User: The target is a PadR family transcriptional regulator from Alteromonadales.

Target sequence: MANKKSYLGEFEHLVLLSVMHLGEDAYGVTVRRHLKNTIDRDVSIGALYSTVERLEKKGLITSKKGEAKAERGGKAKRYFKLTSDGITNLKYTKDKLELMWEKLPDFFSMGAC

Starting nanobody sequence: DVQLVESGGGLVQAGGSLRLSCAASGFTSSDAGQYWGRQAPGKGREWVSGIFEITGRKYYASSVKGRFTISRDNAKNTLYLQMNNLKPEDTALYYCVKEIAESDFTGINVWGQGTQVTVSS

Predicted structure:
């Protein structure tokens, strides 16, 4: 029973979350827009490309060419989807981060908690 | 040759509602994303709400979630923003954007000129 659990890097974590949110709309442009619009994260083309390549090599996402469109010179979009391993690693990283956030001293002690 | 024209702005009292429209002309790309942004006086531009091409999934900034609703009429090539329970902090120039994908990772933005929304207390 192989359980491929690993701690995601901060940016890998964000990319997987973005792909999960976007669903069928997930590709390079929409991921960059989603991260910029949602959390004000400026993402270079190179950083996203290399991270997607690494995530795919790790088996955490897959990609699929969509239908070619004439307005883009006939080039198809490369759509992303999380694998079961990607979902597992996303949950693993989330759970560990939640342990580190748990019961922080004085951070939220404004007299109400 | 794509042009975006916003309308529906105006002066409204707090708690009121407005519906913004963005009519697009000259647009031929089916790959475009669509969203609303705003710019308050003395502040930077803020993303407000968007709608994704394929899923039709609607996304909202936390400051407007639950109060604003984005929608699209593809037959009229028009994007809408229904704004309810307006607050003085919603005062801004509201503009629509179409993002045309040029590659897997690169897009260009077409901007409208904006419509002013002013919310009095």
């Amino acid at each position: 029973m192989a359980n491929k659990k690993s701690y995601l890097g901060e940016f890998e974590h964000l990319v997987l979350l973005s792909v999960m949110h976007l669903g069928e709309d997930a590709y390079g442009v929409t991921v960059r827009r989603h991260l910029k619009n949602t959390i004000d994260r400026d993402v270079s083309i190179g950083a996203l490309y290399s991270t997607v390549e690494r995530l795919e090599k790790k088996g955490l996402i897959t990609s699929k060419k969509g239908e070619a469109k004439a307005e883009r010179g006939g080039k198809a979009k490369r759509y992303f989807k999380l694998t079961s391993d990607g979902i597992t690693n996303l949950k693993y990283t989330k759970d560990k981060l939640e342990l580190m956030w748990e019961k922080l001293p004085d951070f939220f002690s404004m007299g109400a908690c | 040759d794509v042009q975006l024209v916003e309308s529906g702005g105006g002066l409204v009292q707090a708690g009121g509602s407005l519906r913004l429209s963005c009519a697009a002309s000259g647009f031929t790309s089916s790959d475009a994303g669509q969203y609303w942004g705003r710019q308050a006086p003395g502040k930077g531009r803020e993303w407000v709400s968007g709608i994704f091409e394929i899923t039709g999934r609607k996304y909202y900034a936390s400051s407007v979630k639950g109060r604003f609703t984005i929608s699209r009429d593809n037959a009229k090539n028009t994007l809408y923003l229904q704004m309810n329970n307006l607050k003085p902090e919603d005062t801004a120039l509201y503009y629509c954007v179409k993002e045309i994908a040029e590659s897997d990772f690169t897009g260009i933005n077409v901007w409208g000129q904006g419509t002013q929304v002013t919310v009095s207390s």

Expert: All structures and binding effects discussed here are computed predictions, not measurements.

User: With the starting nanobody as the template, the first trial is D31R in CDR1. D31 forms salt bridges with target R72 and K77 but sits near the like-charged E71. What happens?

Expert: The modelled interaction is about the same, so the template stays. R31 finds no steady partner, and binder S30 loses its hydrogen bond to target K69. The aspartate's attractions and repulsion may roughly cancel.

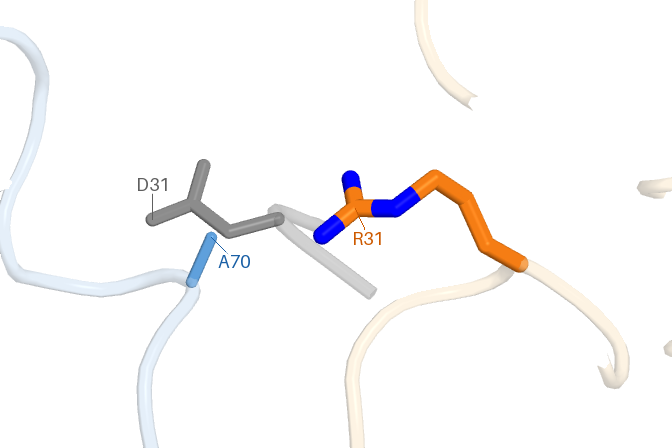
D31R near target A70, with the old binder overlaid on the new pose, the old side chain gray, the new one orange and the target blue. Dashes in these pictures mark polar contacts in a single prediction; the discussion ignores those that don't recur across predictions.

User: What about F105E in CDR3? F105 rests against target G28, I45, L48 and Y49, and its backbone hydrogen-bonds to R32.

Expert: The modelled interaction gets weaker. No reliable pose emerges, so the new contacts are unknown, but a charged carboxylate probably suits this largely hydrophobic patch poorly.

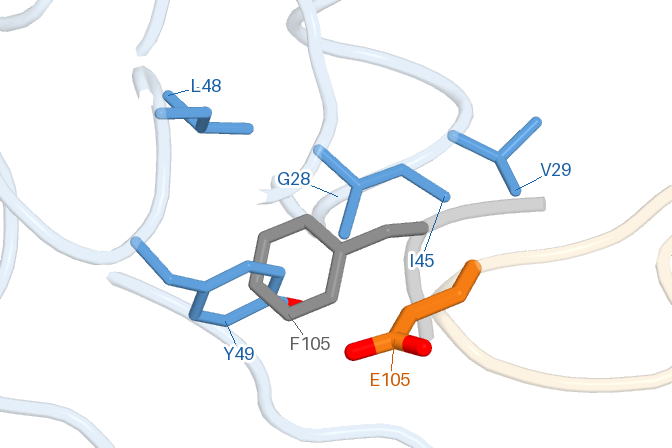
F105E with target G28, V29, I45, L48 and Y49.

User: In CDR2, F52 lies against target L22 and D25. How does F52N fare?

Expert: It weakens the modelled interaction, and the binder cannot be placed with confidence. A small, polar asparagine likely fails to replace the ring's packing surface.

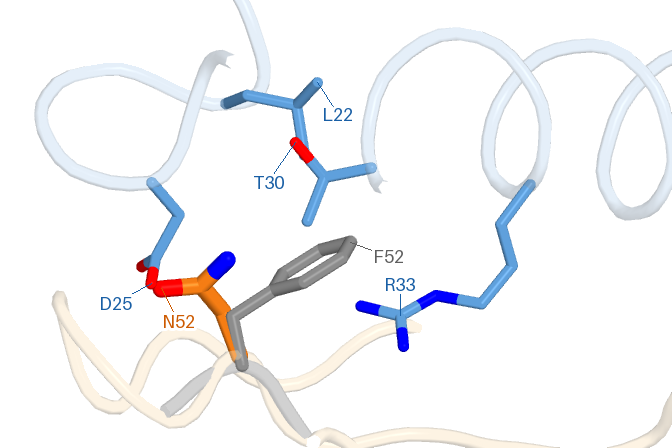
F52N overlaid on the earlier pose, with target L22, D25, T30 and R33.

User: Nearby I54 touches target E24, D25 and Y79, with a backbone hydrogen bond to D25. What does I54V do?

Expert: The modelled interaction weakens. Valine is one carbon smaller and may reach these residues less well, though the pose is too uncertain to tell.

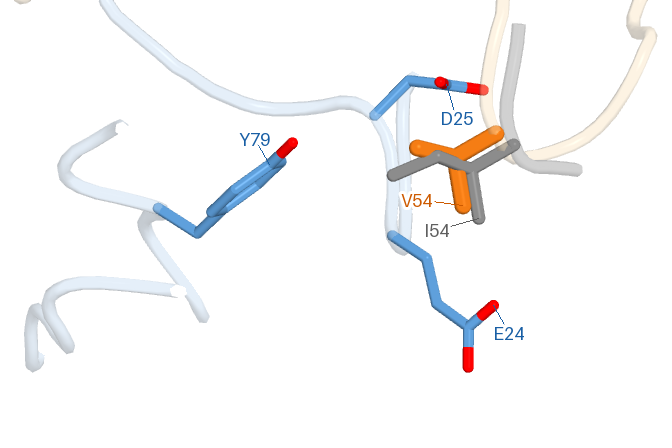
I54V with target E24, D25 and Y79.

User: S103 in CDR3 only grazes target V29 and R72. What comes of S103P?

Expert: The modelled interaction is essentially unchanged, and the starting design remains the template. The pose shifts, giving P103 a backbone hydrogen bond to target Y49. Binder F27 and S29 reach target E71, while binder S30 and E53 lose hydrogen bonds, so gains and losses plausibly balance.

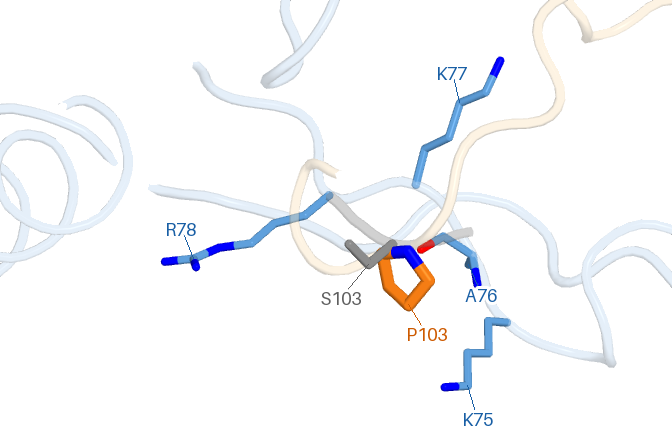
S103P with target K75, A76, K77 and R78, the old binder overlaid on the new pose.

User: S30 in CDR1 hydrogen-bonds to target K69. What about S30D?

Expert: The modelled interaction gets much stronger, and S30D enters the template. D30 forms a salt bridge with target K77 and a hydrogen bond to the K75 backbone, suggesting that an acid here complements this basic loop. The pose also shifts, bringing binder F52 against target H34 and letting binder Y59 hydrogen-bond to target N37.

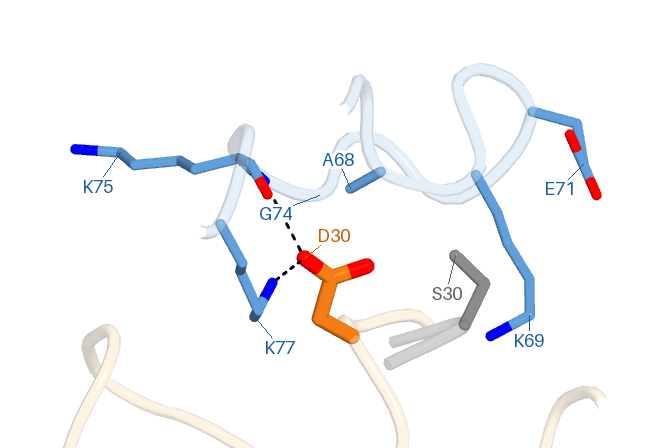
S30D with target K69, E71, G74, K75 and K77.

User: On this template, F105 still sits against target G28, I45, L48 and Y49. How does F105L compare?

Expert: The modelled interaction is much weaker. Leucine keeps the other contacts but no longer reaches target L48, and binder Y59 loses its bond to target N37. Hydrophobicity alone seems insufficient without an aromatic ring's reach and flat face.

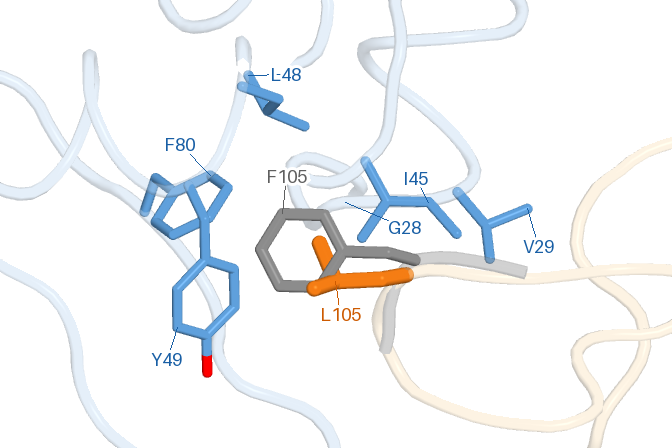
F105L with target G28, I45, L48, Y49 and F80.

User: Y59 in CDR2 leans on target H34 and hydrogen-bonds to N37. What is the effect of Y59N?

Expert: This substitution makes the modelled interaction weaker. N59 only brushes target H34. Asparagine can form hydrogen bonds, but it is probably too short to stand in for tyrosine here.

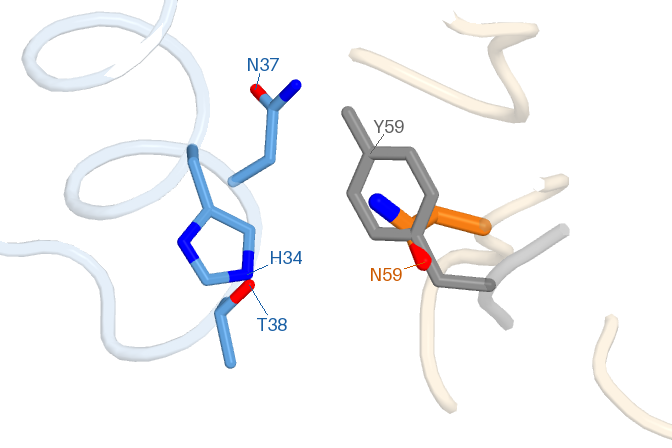
Y59N with target H34, N37 and T38.

User: Binder F52 now contacts target L22, D25 and H34. What happens with F52Y?

Expert: The modelled interaction gets weaker. Y52 touches the same residues, but binder Y59 comes away from target H34, among other rearrangements. The added hydroxyl may be awkward to accommodate, although the ring's own contacts do not explain the result.

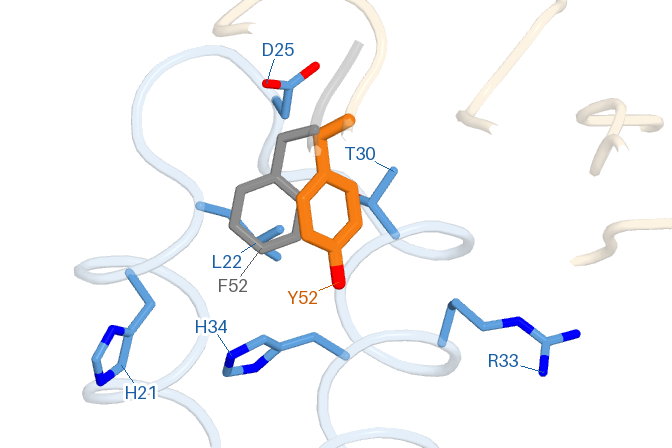
F52Y with target L22, D25, T30, R33 and H34.

User: G107 in CDR3 makes only glancing contact with target V29. What does G107M do?

Expert: It weakens the modelled interaction. Methionine settles against target V29, but binder E99 loses its contact there, and binder D104 loses its backbone hydrogen bond with target G28. The new side chain seems to displace more useful contacts.

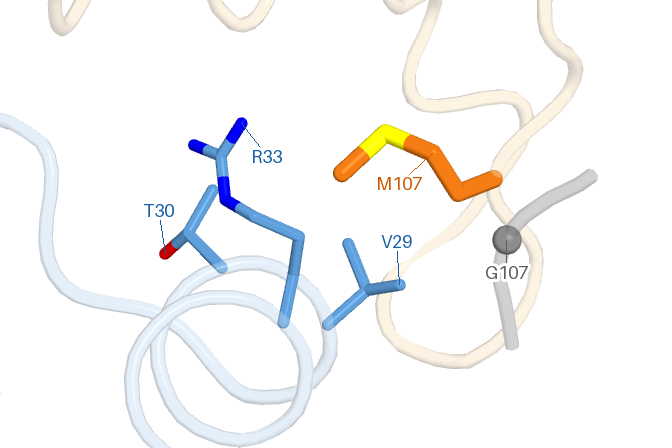
G107M with target V29, T30 and R33.

User: And G107W, at the same glycine beside target V29?

Expert: The modelled interaction becomes much weaker. W107 lies against target V29 and R32, while binder Y35 and E99 lose their packing against target R33 and V29, respectively. The penalty grows with side-chain size, which suggests crowding.

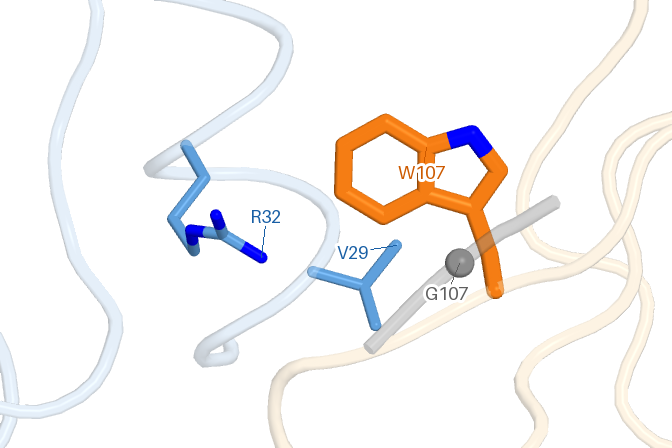
G107W with target V29 and R32.

User: R57 in CDR2 hydrogen-bonds to the backbone of target H21. How does R57G fare?

Expert: A much weaker modelled interaction results. G57 has no stable contact with the target, and packing elsewhere is reshuffled. The long arginine probably anchors this edge of the interface, and glycine may also loosen the loop.

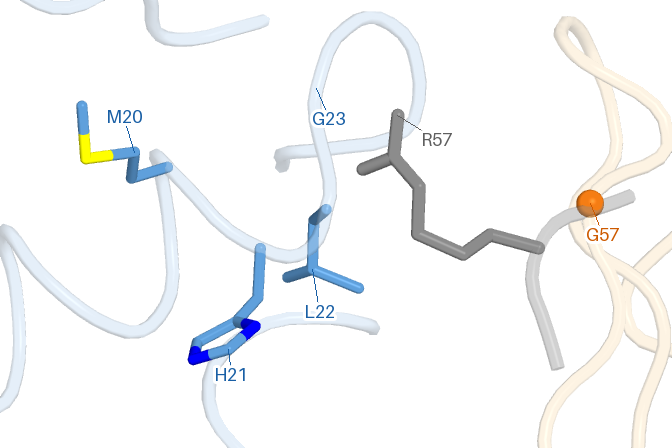
R57G with target M20, H21, L22 and G23.

User: Binder D30 engages target K77 and the K75 backbone. What about D30F?

Expert: The modelled interaction weakens sharply. F30 rests on target R72, but its ring can make neither the salt bridge nor the hydrogen bond, which likely accounts for the drop.

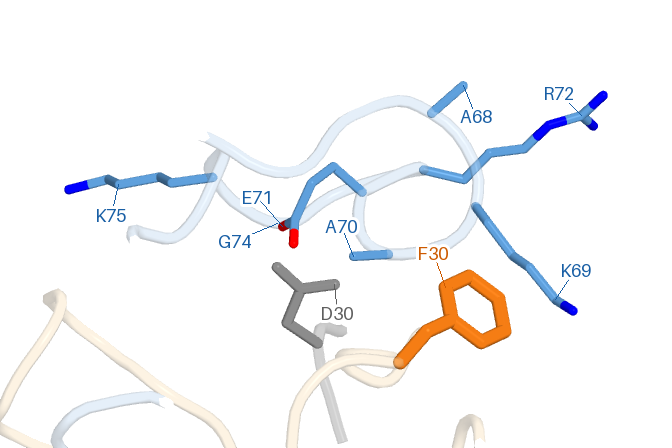
D30F with target K69, E71, R72, G74 and K75.

User: A101 in CDR3 nestles against target Y27, V29 and K77. What does A101W change?

Expert: The modelled interaction gets much weaker. Tryptophan keeps those contacts and adds target R72, K75 and A76, but binder D30 loses both its salt bridge and its hydrogen bond. The extra packing apparently cannot make up for disrupting that polar anchor.

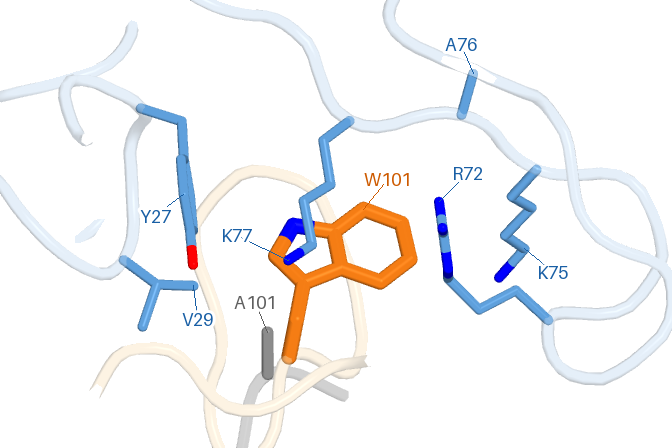
A101W with target Y27, V29, R72, K75, A76 and K77.

User: N109 in CDR3 lies just within reach of target R33. What happens with N109D?

Expert: It leaves the modelled interaction much weaker. D109 makes no lasting contact, even with the oppositely charged target R33. Binder Y59 loses its bond to target N37 and binder D104 its packing against target K77, but the contacts do not clearly explain so large an effect.

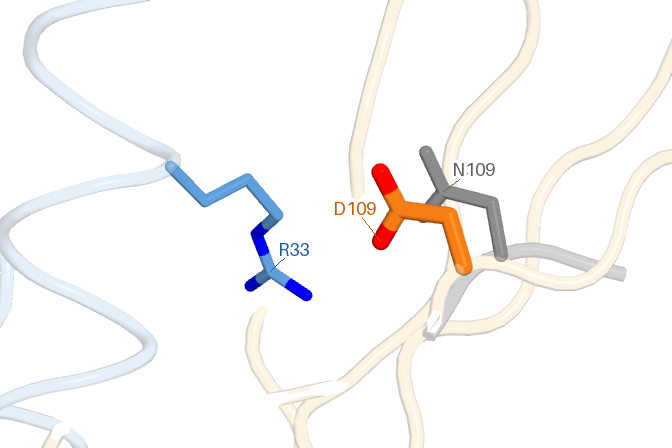
N109D with target R33.

User: The template still carries only S30D, with F105 against target G28, I45, L48 and Y49. How does F105Y compare?

Expert: The modelled interaction gets stronger, so the template becomes S30D/F105Y. Tyrosine keeps that packing and the backbone hydrogen bond to target R32, while binder I54 regains contact with target Y79. Retaining the ring likely preserves the fit, but the hydroxyl has no evident partner to explain the gain.

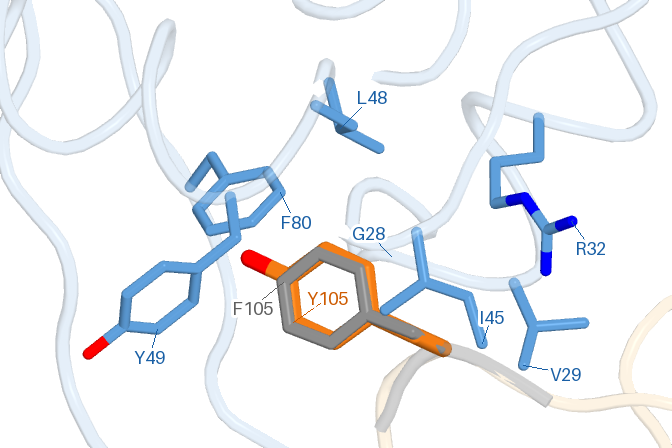
F105Y with target G28, R32, I45, L48 and Y49.

User: Here binder D30 touches target G74 as well as bonding to K77 and the K75 backbone. What does D30Y do?

Expert: The modelled interaction is far weaker. Y30 lies against target K69 and K77 and hydrogen-bonds to Y79, but the salt bridge is gone. As with phenylalanine, a neutral ring seems a poor replacement for a compact negative charge.

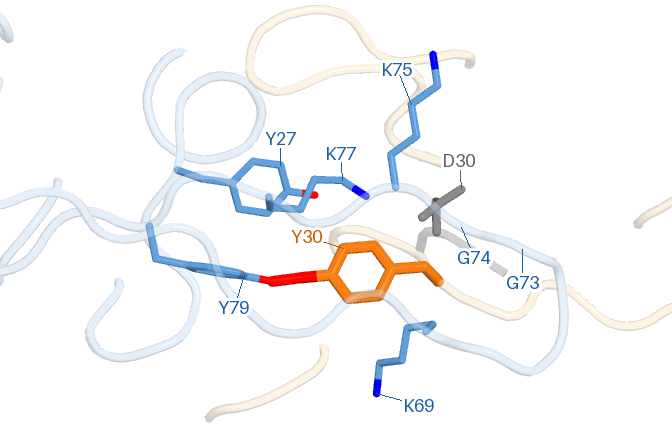
D30Y with target K69, G74, K75, K77 and Y79.

User: What about F52W, where the binder's phenylalanine touches target L22, D25 and H34?

Expert: It strengthens the modelled interaction and joins the template. W52 keeps those contacts and extends to target T30 and R33. The broader indole probably covers helical surface that asparagine, phenylalanine and tyrosine cannot fill as well.

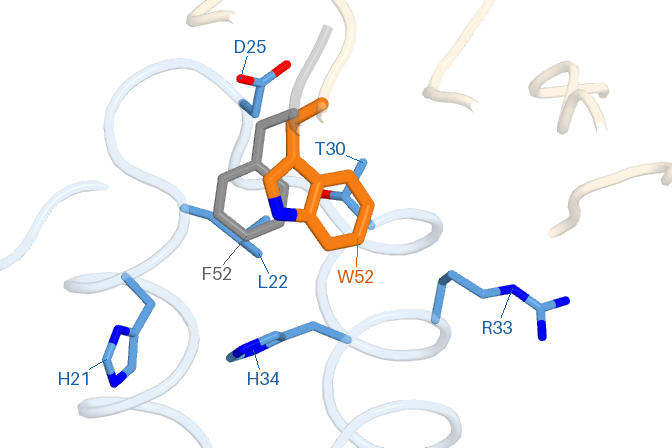
F52W with target L22, D25, T30, R33 and H34.

User: Which design ranks highest overall?

Expert: S30D/F52W/F105Y, which has a confidently predicted interface and a much stronger modelled interaction than the starting nanobody.

Its sequence: DVQLVESGGGLVQAGGSLRLSCAASGFTSDDAGQYWGRQAPGKGREWVSGIWEITGRKYYASSVKGRFTISRDNAKNTLYLQMNNLKPEDTALYYCVKEIAESDYTGINVWGQGTQVTVSS

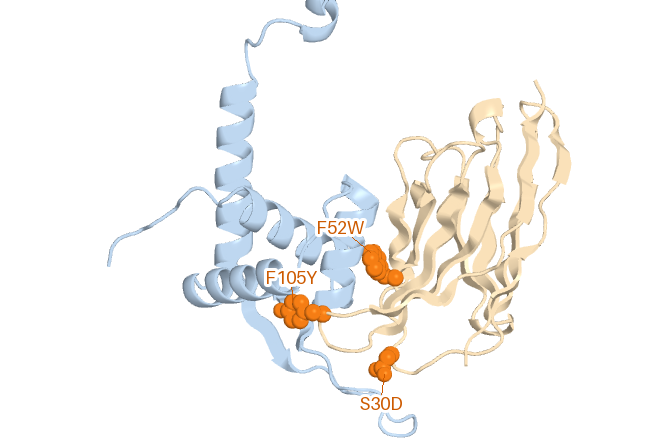
The whole final complex, with the target pale blue, the binder pale orange and the S30D/F52W/F105Y side chains as orange spheres.

User: What does this target want from a binder?

Expert: The predictions favor a small acid at binder position 30, facing target K75 and K77, and two aromatic anchors: tryptophan at 52, spanning target L22, D25, T30, R33 and H34, and tyrosine at 105, on target G28, I45, L48 and Y49.

They also favor keeping CDR2's reach, with I54 against target D25 and Y79, R57 bonded to the backbone of target M20 and H21, and Y59 on target H34 and N37. Binder E99 pairs with target R33, and the backbone of binder D104 bonds to target G28 and V29, though no trial tests either position directly.

The predictions disfavor bulk at binder positions 101 and 107, aromatics at 30, asparagine or tyrosine at 52, loss of the ring at 105, aspartate at 109, and shorter side chains at 54, 57 and 59. Added contacts appear to help only when the existing anchors stay in place.